The target is an Rrf2 family transcriptional regulator from unclassified Planctomycetota, possibly just one domain of it.

Target sequence: MDVIRRNTDYAMRLVVGLVGNYDKTPVSARQLAKNQDVPYDLACKLLQKLASAELVKSSMGASGGFELAKAPDKISLYEIVKAVQGGICLNRCVPDPKSCPNSCSCGISKKLIDLQDYIDEYLKKIMLSNL

Starting binder sequence: SSSSSDEDDADYAHEIGLMRMMLRDLEEARRRGKDVDDYIRRLRRKIREAERARRAGAPLETVLDADLLEGVLDALD

Computed backbone of the complex, before any changes:
């Protein structure tokens, strides 16, 4: 089981692929997908998710395409993970008692939530400019 | 400047290659017991459609299916 899901890994490639063109010319989805070895149709979908999270922006016209919505030192790894997969979940128990027999009183769940918070804070410190 | 049909042919080859890698991953997942037969069938169909569109010289955009590929990756997780 991957803590970072495959769709998120592909989205990270796309965002990294836009770093070099920040404040320059937008990159077409087709060229970006090719450069980053992401299937083109998947790249289009992931770029829409990233745009909805205001991490990338699109422009129309002959020189249109995609670019980062803000500077690489203002985009954290955490934001990309949240935009695509909604966050990291180490505890597979959901609030539903059928899914986890110990969900309401589990001391292990509390420790895993603390670890999850630690991982989230670590990811918030990793900016695109650090990669 | 190069013709768009030449760029499309190279891009088809690359796209089909990526989809064949994903199909191989699905077949491995099935061997490990994952219930992915429907995704295998749909991805095989998509590859055949892409190969036909490539031979016909159709633009790459005519064969896109982002929802399928996203779902394939989700099923592999």
């Amino acid at each position: 089981m991957d803590v970072i899901r495959r769709n998120t890994d592909y989205a990270m490639r796309l965002v990294v692929g836009l770093v070099g063109n920040y404040d320059k010319t937008p990159v077409s989805a087709r060229q970006l997908a090719k450069n980053q070895d992401v299937p083109y149709d998947l790249a289009c979908k992931l770029l829409q998710k990233l745009a909805s999270a205001e991490l990338v922006k699109s422009s129309m016209g002959a020189s249109g395409g995609f670019e980062l919505a803000k500077a690489p030192d203002k985009i954290s790894l955490y934001e990309i993970v949240k935009a695509v997969q909604g966050g990291i979940c180490l505890n597979r128990c959901v609030p539903d008692p059928k899914s986890c027999p110990n969900s309401c009183s589990c001391g292990i769940s509390k420790k895993l939530i603390d670890l999850q918070d630690y991982i989230d804070e670590y990811l918030k410190k990793i900016m695109l400019s650090n990669l | 400047s190069s013709s768009s049909s030449d760029e499309d042919d190279a891009d088809y080859a690359h796209e089909i290659g990526l989809m064949r890698m994903m199909l191989r991953d699905l077949e491995e997942a099935r061997r490990r017991g994952k219930d992915v037969d429907d995704y295998i069938r749909r991805l095989r169909r998509k590859i055949r459609e892409a190969e036909r569109a490539r031979r016909a010289g159709a633009p790459l955009e005519t064969v896109l299916d982002a929802d399928l590929l996203e779902g394939v990756l989700d099923a592999l997780d």

Nothing was measured in a lab, so every structure and outcome below is a computed prediction.

## Mutant 1

With Leu60→Glu + Leu64→Met, the binder was predicted to bind far less avidly than the starting design, which remained the reference (the best design so far). Both leucines sat in a binder loop and lay against target Tyr40, with Leu60 also touching target Arg30 and Leu64 touching target Asp41. The mutant could not be placed reliably. Putting a charge against the aromatic ring may have been the more disruptive change.

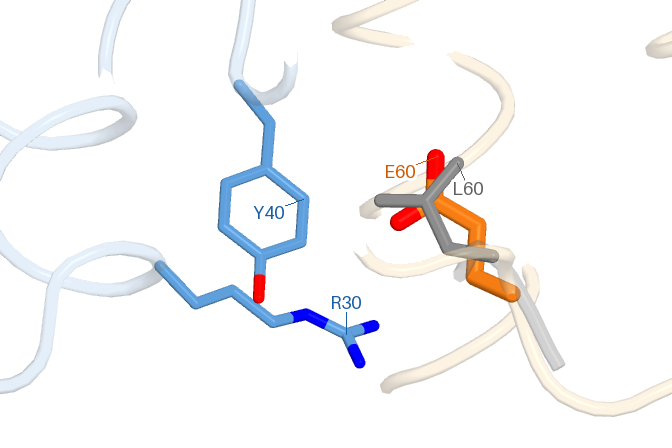
Leu60→Glu overlaid on the earlier pose near target Arg30 and Tyr40, with the old side chain gray, the new one orange and target residues blue. Each close-up shows one of several predicted models, with close polar atoms joined by dashes; the text follows the consensus of the predictions, so the two can differ.

## Mutant 2

When the binder carried Glu15→Asp + Glu70→Ala, its predicted affinity fell sharply. Glu15, in helix 1, had rested on target Pro39 and Tyr40 and hydrogen-bonded to the Tyr40 backbone, despite the nearby like charge of target Asp41. Glu70, in helix 3, had formed salt bridges with target Lys45 and Lys49. No dependable pose emerged, but alanine cannot make those bridges, and aspartate kept the negative charge at position 15.

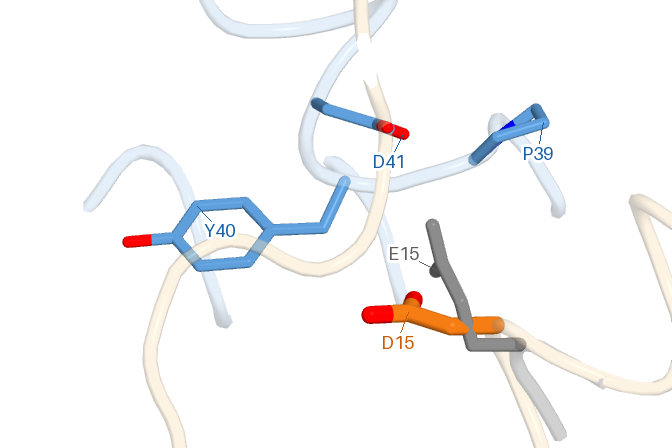
Glu15→Asp overlaid on the earlier pose, beside target Pro39, Tyr40 and Asp41.

## Mutant 3

As for Asp8→Glu + Leu73→Asn, the binder ended up binding better in the prediction, and this became the reference. Glu8, in helix 1, preserved the salt bridge to target Arg30. Asn73, in helix 3, kept leucine's contacts with target Arg6, Asn7 and Tyr10 and added a hydrogen bond to Asn7. An amide plausibly suited this polar patch, although either replacement could have contributed. Binder Asp11 stopped packing against Arg30, and binder Asp77 lost its bridge to Arg6.

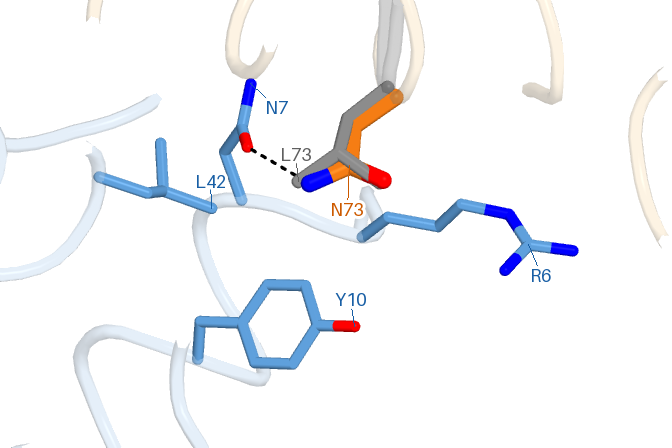
Leu73→Asn among target Arg6, Asn7, Tyr10 and Leu42.

## Mutant 4

With Asp11→Ile + Leu18→Thr, the binder was expected to hold the target much more weakly. In helix 1, Ile11 leaned on target Arg30 but gave up aspartate's salt bridges to it and to target Lys34. Leu18 had covered target Asp37, Val38 and Pro39, whereas the smaller threonine reached only Pro39, suggesting a loss of nonpolar cover. Binder Leu60 also left Arg30, and binder Glu61 let go of target Tyr40.

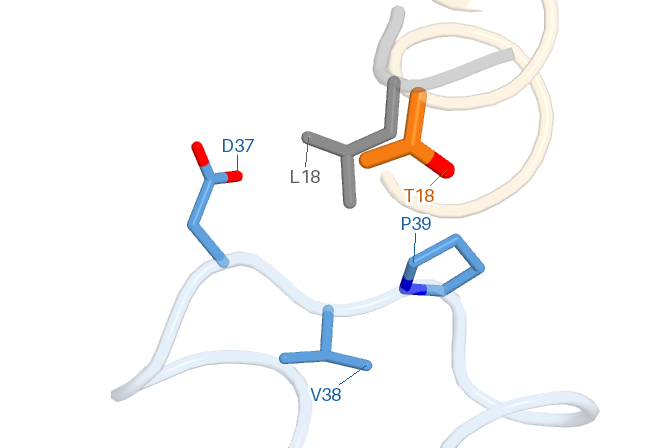
Leu18→Thr facing target Asp37, Val38 and Pro39.

## Mutant 5

Once the binder carried Glu8→Pro + Glu70→Asp, its computed affinity dropped. Pro8 offered no charge to target Arg30 and made no lasting contact. Asp70 hydrogen-bonded to target Asn7 and still paired with target Lys45, but missed target Lys49, probably because it was one carbon shorter. Binder Leu60 and Glu61 both slipped off target Tyr40, and a new contact between binder Leu69 and target Leu42 did not compensate.

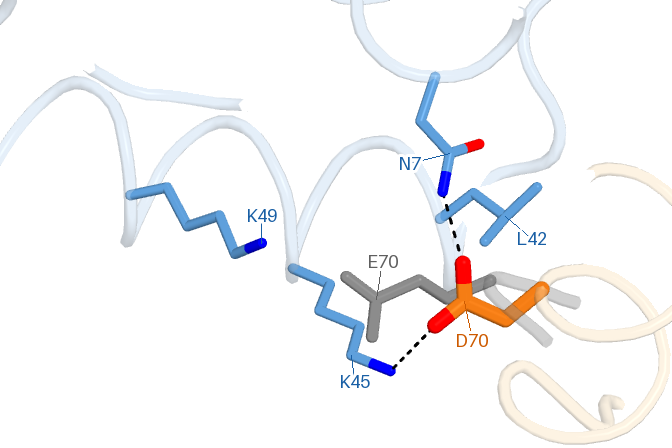
Glu70→Asp with target Asn7, Leu42, Lys45 and Lys49.

## Mutant 6

As for Asn73→Tyr + Leu76→Ile, modelled binding came out far worse. Tyr73 still touched target Arg6 and Tyr10 but lost both the packing and the hydrogen bond with target Asn7. Further along helix 3, Ile76 failed to keep leucine's contact with Arg6. The bulky ring or the altered branching may have unsettled the helix, since binder Leu69 also left target Pro39 and binder Glu70 lost its bridge to target Lys45.

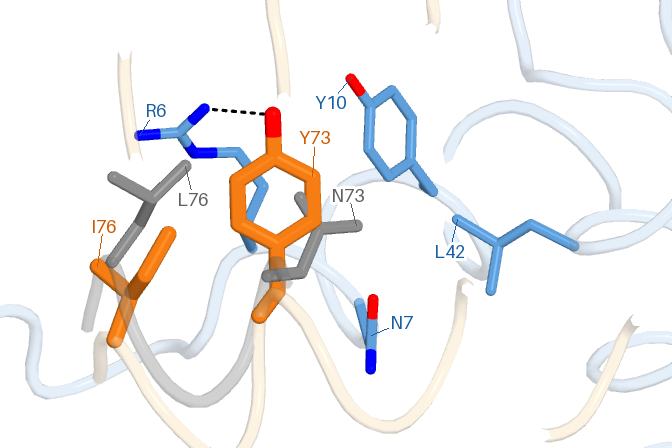
Asn73→Tyr + Leu76→Ile near target Arg6, Asn7, Tyr10 and Leu42.

## Mutant 7

With Asp11→Ala + Leu64→Met, the binder was predicted to bind more avidly, and both replacements entered the reference. Met64 kept the contacts with target Tyr40 and Asp41, and its longer, flexible side chain also reached target Cys44. Ala11 only grazed target Arg30, and binder Leu60 came off that arginine too.

The added packing was a plausible source of the gain, though it was not isolated. Asp11's salt bridges were apparently dispensable here. In hindsight, that cast suspicion on Thr18 in mutant 4, just as the tolerance of Met64 did on Glu60 in mutant 1.

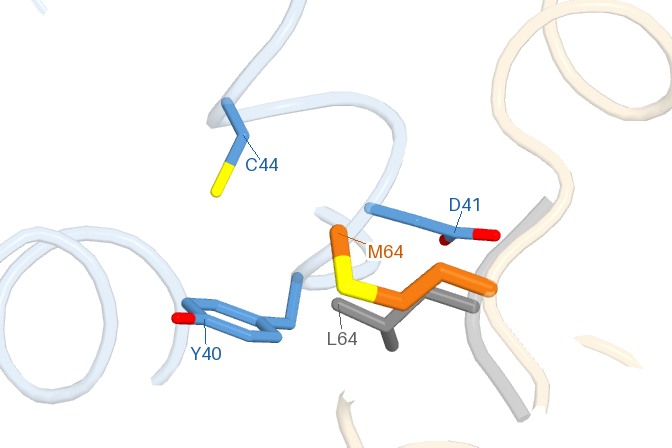
Leu64→Met beside target Tyr40, Asp41 and Cys44.

## Mutant 8

When the binder carried Glu15→Phe + Asn73→Ser, its expected affinity fell steeply. Phenylalanine could not reproduce Glu15's side-chain hydrogen bonding at the backbone of target Tyr40, and serine may have been too short to span target Arg6, Asn7 and Tyr10. Both explanations remained guesses, because the mutant's placement was uncertain.

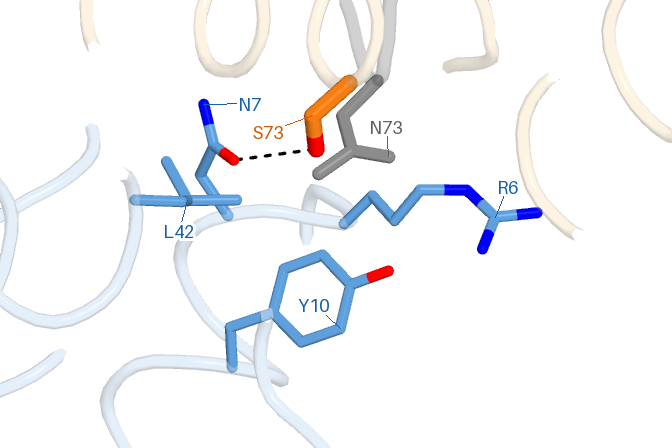
Asn73→Ser with target Arg6, Asn7, Tyr10 and Leu42.

## Mutant 9

As for Lys46→Asn + Glu70→Asp, the binder ended up with much poorer predicted binding. Lys46, in helix 2, had formed a salt bridge with target Asp41, while the short, neutral asparagine found no stable partner. Asp70 again held target Lys45 without reaching target Lys49. Nearby, binder Asn73 stopped packing on target Asn7 and Tyr10, and binder Asp74 lost its hydrogen bond to Asn7. Shortening the two charged side chains seemed to loosen the neighbouring contacts as well.

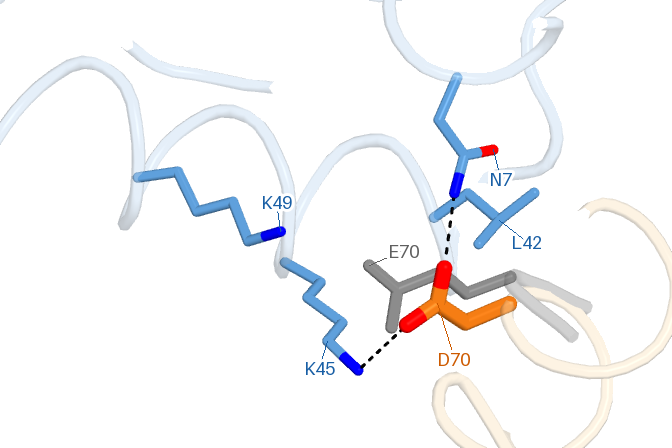
Glu70→Asp amid target Asn7, Leu42, Lys45 and Lys49.

## Mutant 10

With His14→Trp + Asp65→Lys, the binder was modelled as far less avid. His14, in helix 1, had lain against target Lys34 and hydrogen-bonded to target Asp37, a spot where tryptophan may have been too large. Asp65, in the binder loop, had bonded to target Asp41 through its backbone, which lysine could in principle also do. With no trustworthy pose, the contacts could not settle the cause.

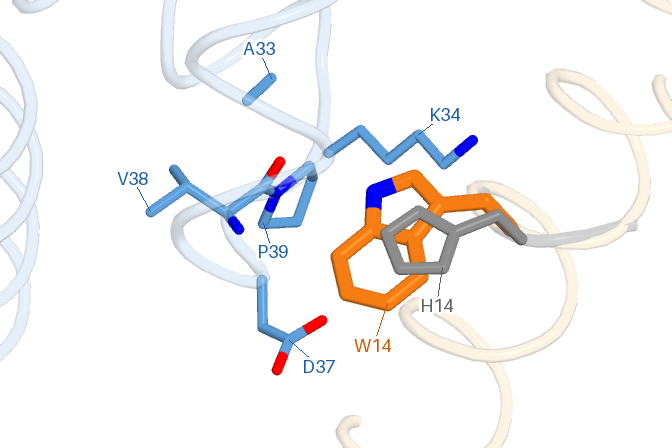
His14→Trp overlaid on the earlier pose, near target Lys34, Asp37, Val38 and Pro39.

## Mutant 11

Once the binder carried Glu8→Lys + Glu61→Val, its predicted affinity declined. Both glutamates had formed salt bridges with target Arg30, and Glu61, in the loop, had also packed against and hydrogen-bonded to target Tyr40. Neither new residue held a consistent contact. Binder Leu60 returned to Arg30, but that packing was apparently no substitute for the acidic partners.

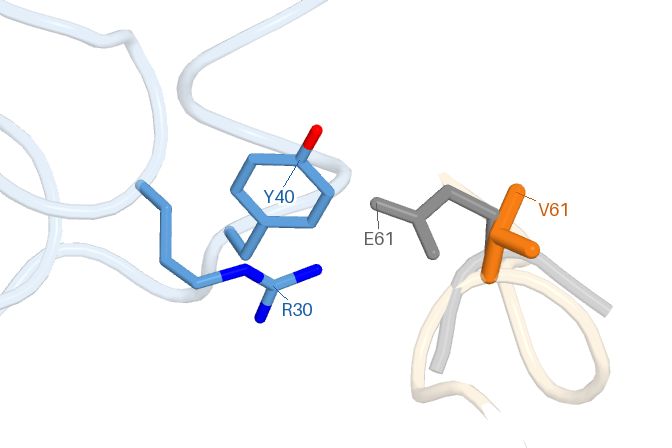
Glu61→Val next to target Arg30 and Tyr40.

## Mutant 12

As for Glu61→Lys + Asp67→Met, computed binding turned out far worse. Lys61 brought a positive charge where glutamate had paired with target Arg30, and it only brushed target Tyr40. Met67, in helix 3, traded a salt bridge to target Lys45 for a glancing touch. Binder Glu8 also lost Arg30, and binder His14 lost target Lys34 and Asp37, so the disturbance appeared to spread into helix 1.

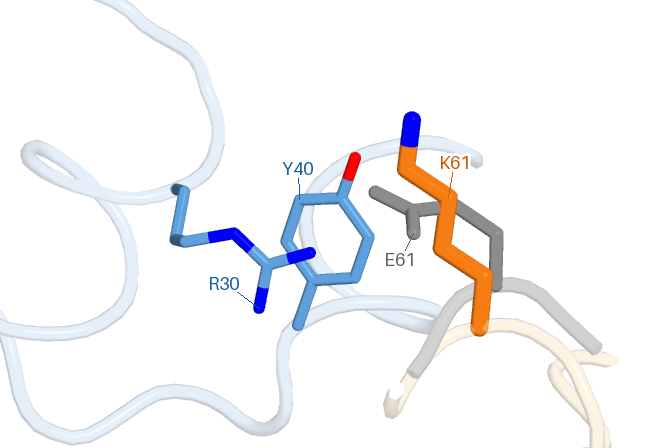
Glu61→Lys next to target Arg30 and Tyr40.

## Mutant 13

With Glu15→Asn, the binder was expected to bind more avidly, and this became the reference. Asn15 kept the hydrogen bond to the backbone of target Tyr40 and made another to target Asp41, where glutamate had presented a like charge. It gave up packing on target Pro39 and Tyr40, while binder Leu60 regained target Arg30.

This lone replacement accounted for the gain, most likely by turning repulsion into a hydrogen bond. That reading also fit mutants 2 and 8, since neither aspartate nor phenylalanine could have donated such a bond.

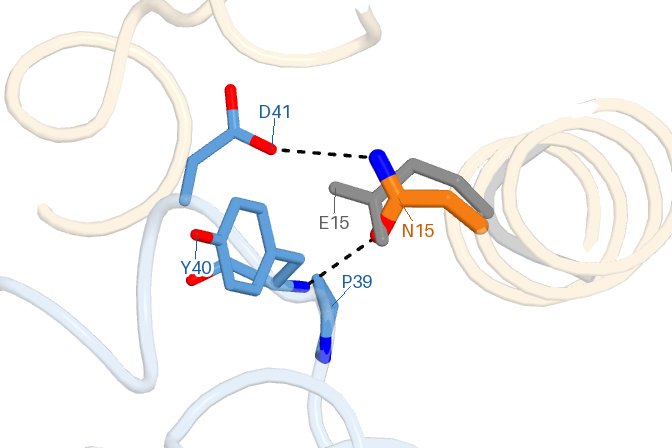
Glu15→Asn beside target Pro39, Tyr40 and Asp41.

## Mutant 14

When the binder carried Glu8→Lys alone, its modelled affinity fell. The salt bridge to target Arg30 disappeared, and lysine found nothing steady in its place. Binder Asn15 also lost its bond to target Asp41, although binder Leu69 picked up target Leu42. Together with the earlier aspartate, glutamate and proline variants, this suggested that position 8 benefited from a negative charge facing the arginine.

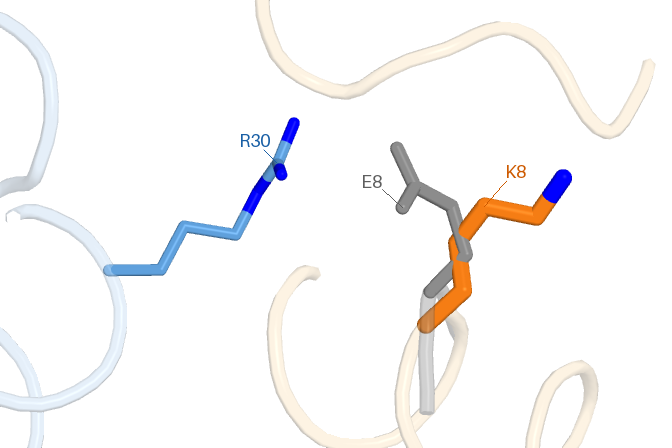
Glu8→Lys near target Arg30.

## Mutant 15

As for Leu18→Lys + Asp67→Tyr, the binder ended up binding far worse in the prediction. Lys18 gained a salt bridge and a backbone hydrogen bond with target Asp37 and still touched target Pro39, but left target Val38. Tyr67 packed against and hydrogen-bonded to target Lys45 in place of a salt bridge. Binder His14 shifted its hydrogen bond from Asp37 to the Val38 backbone.

The contacts did not readily explain so large a drop. Perhaps the new bonds could not repay the loss of a hydrophobic side chain at 18 and a negative charge at 67.

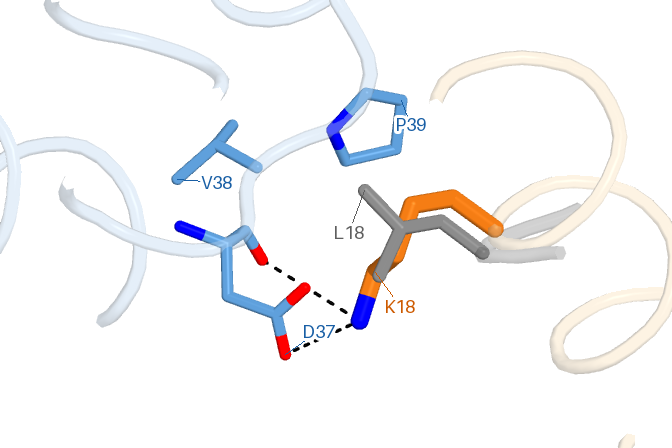
Leu18→Lys facing target Asp37, Val38 and Pro39.

## Mutant 16

With Asp67→Gln + Asp77→Gly, the binder was predicted to bind much less avidly, and the reference stayed unchanged. Glutamine removed the charge that had paired with target Lys45. The terminal Asp77, although close to target Asp2, had packed against target Arg5 and Arg6, bridging to the first and hydrogen-bonding to the backbone of the second. Glycine had no side chain to offer them. No convincing pose was found, so the blame could not be divided.

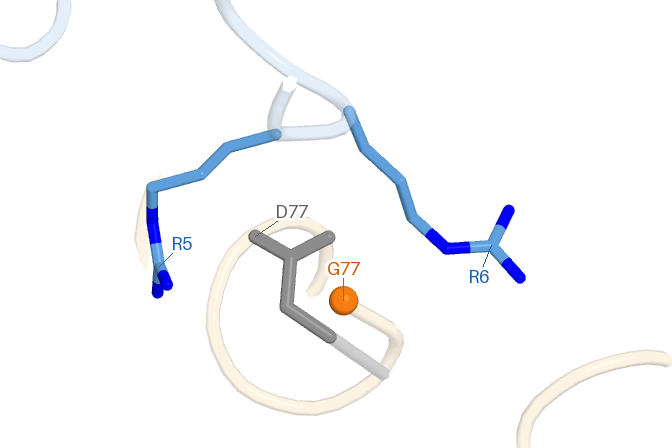
Asp77→Gly overlaid on the earlier pose, beside target Arg5 and Arg6.

## What the predictions favored

The best design overall was mutant 13, carrying Asp8→Glu + Asp11→Ala + Glu15→Asn + Leu64→Met + Leu73→Asn. It had a confidently modelled interface and was predicted to bind far better than the starting design.

Final binder sequence: SSSSSDEEDAAYAHNIGLMRMMLRDLEEARRRGKDVDDYIRRLRRKIREAERARRAGAPLETVMDADLLEGVNDALD

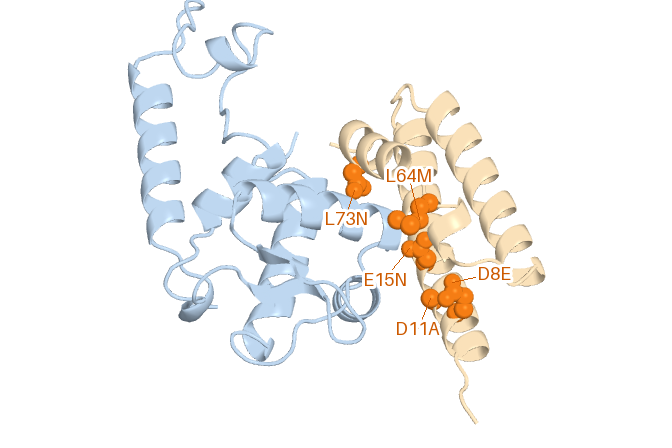
The whole final complex, with the target pale blue, the binder pale orange and side chains that differ from the start as orange spheres.

The predictions favored acidic binder residues opposite the target's basic ones: Glu8 and Glu61 at Arg30, Asp67 at Lys45, the long Glu70 spanning Lys45 and Lys49, and Asp77 at Arg5. Around target Asp41, they favored a neutral hydrogen-bond donor at binder position 15 and a lysine at 46. Binder Asn73 suited target Asn7, and binder His14 suited target Asp37.

Nonpolar packing came from binder Leu18 over target Val38 and Pro39, Leu60 and Met64 around target Tyr40, Leu69 on target Pro39 and Leu76 on target Arg6. Binder position 11 managed with just an alanine.

The changes to avoid were an acid at binder position 15, lysine at 8 or 61, polar replacements at 18 or 60, aromatic rings at 14, 15 or 73, a shorter side chain at 70, and loss of charge at 46, 67 or 77. Only Glu15→Asn and Glu8→Lys were tested singly, so the other preferences remained inferences from paired replacements and modelled contacts.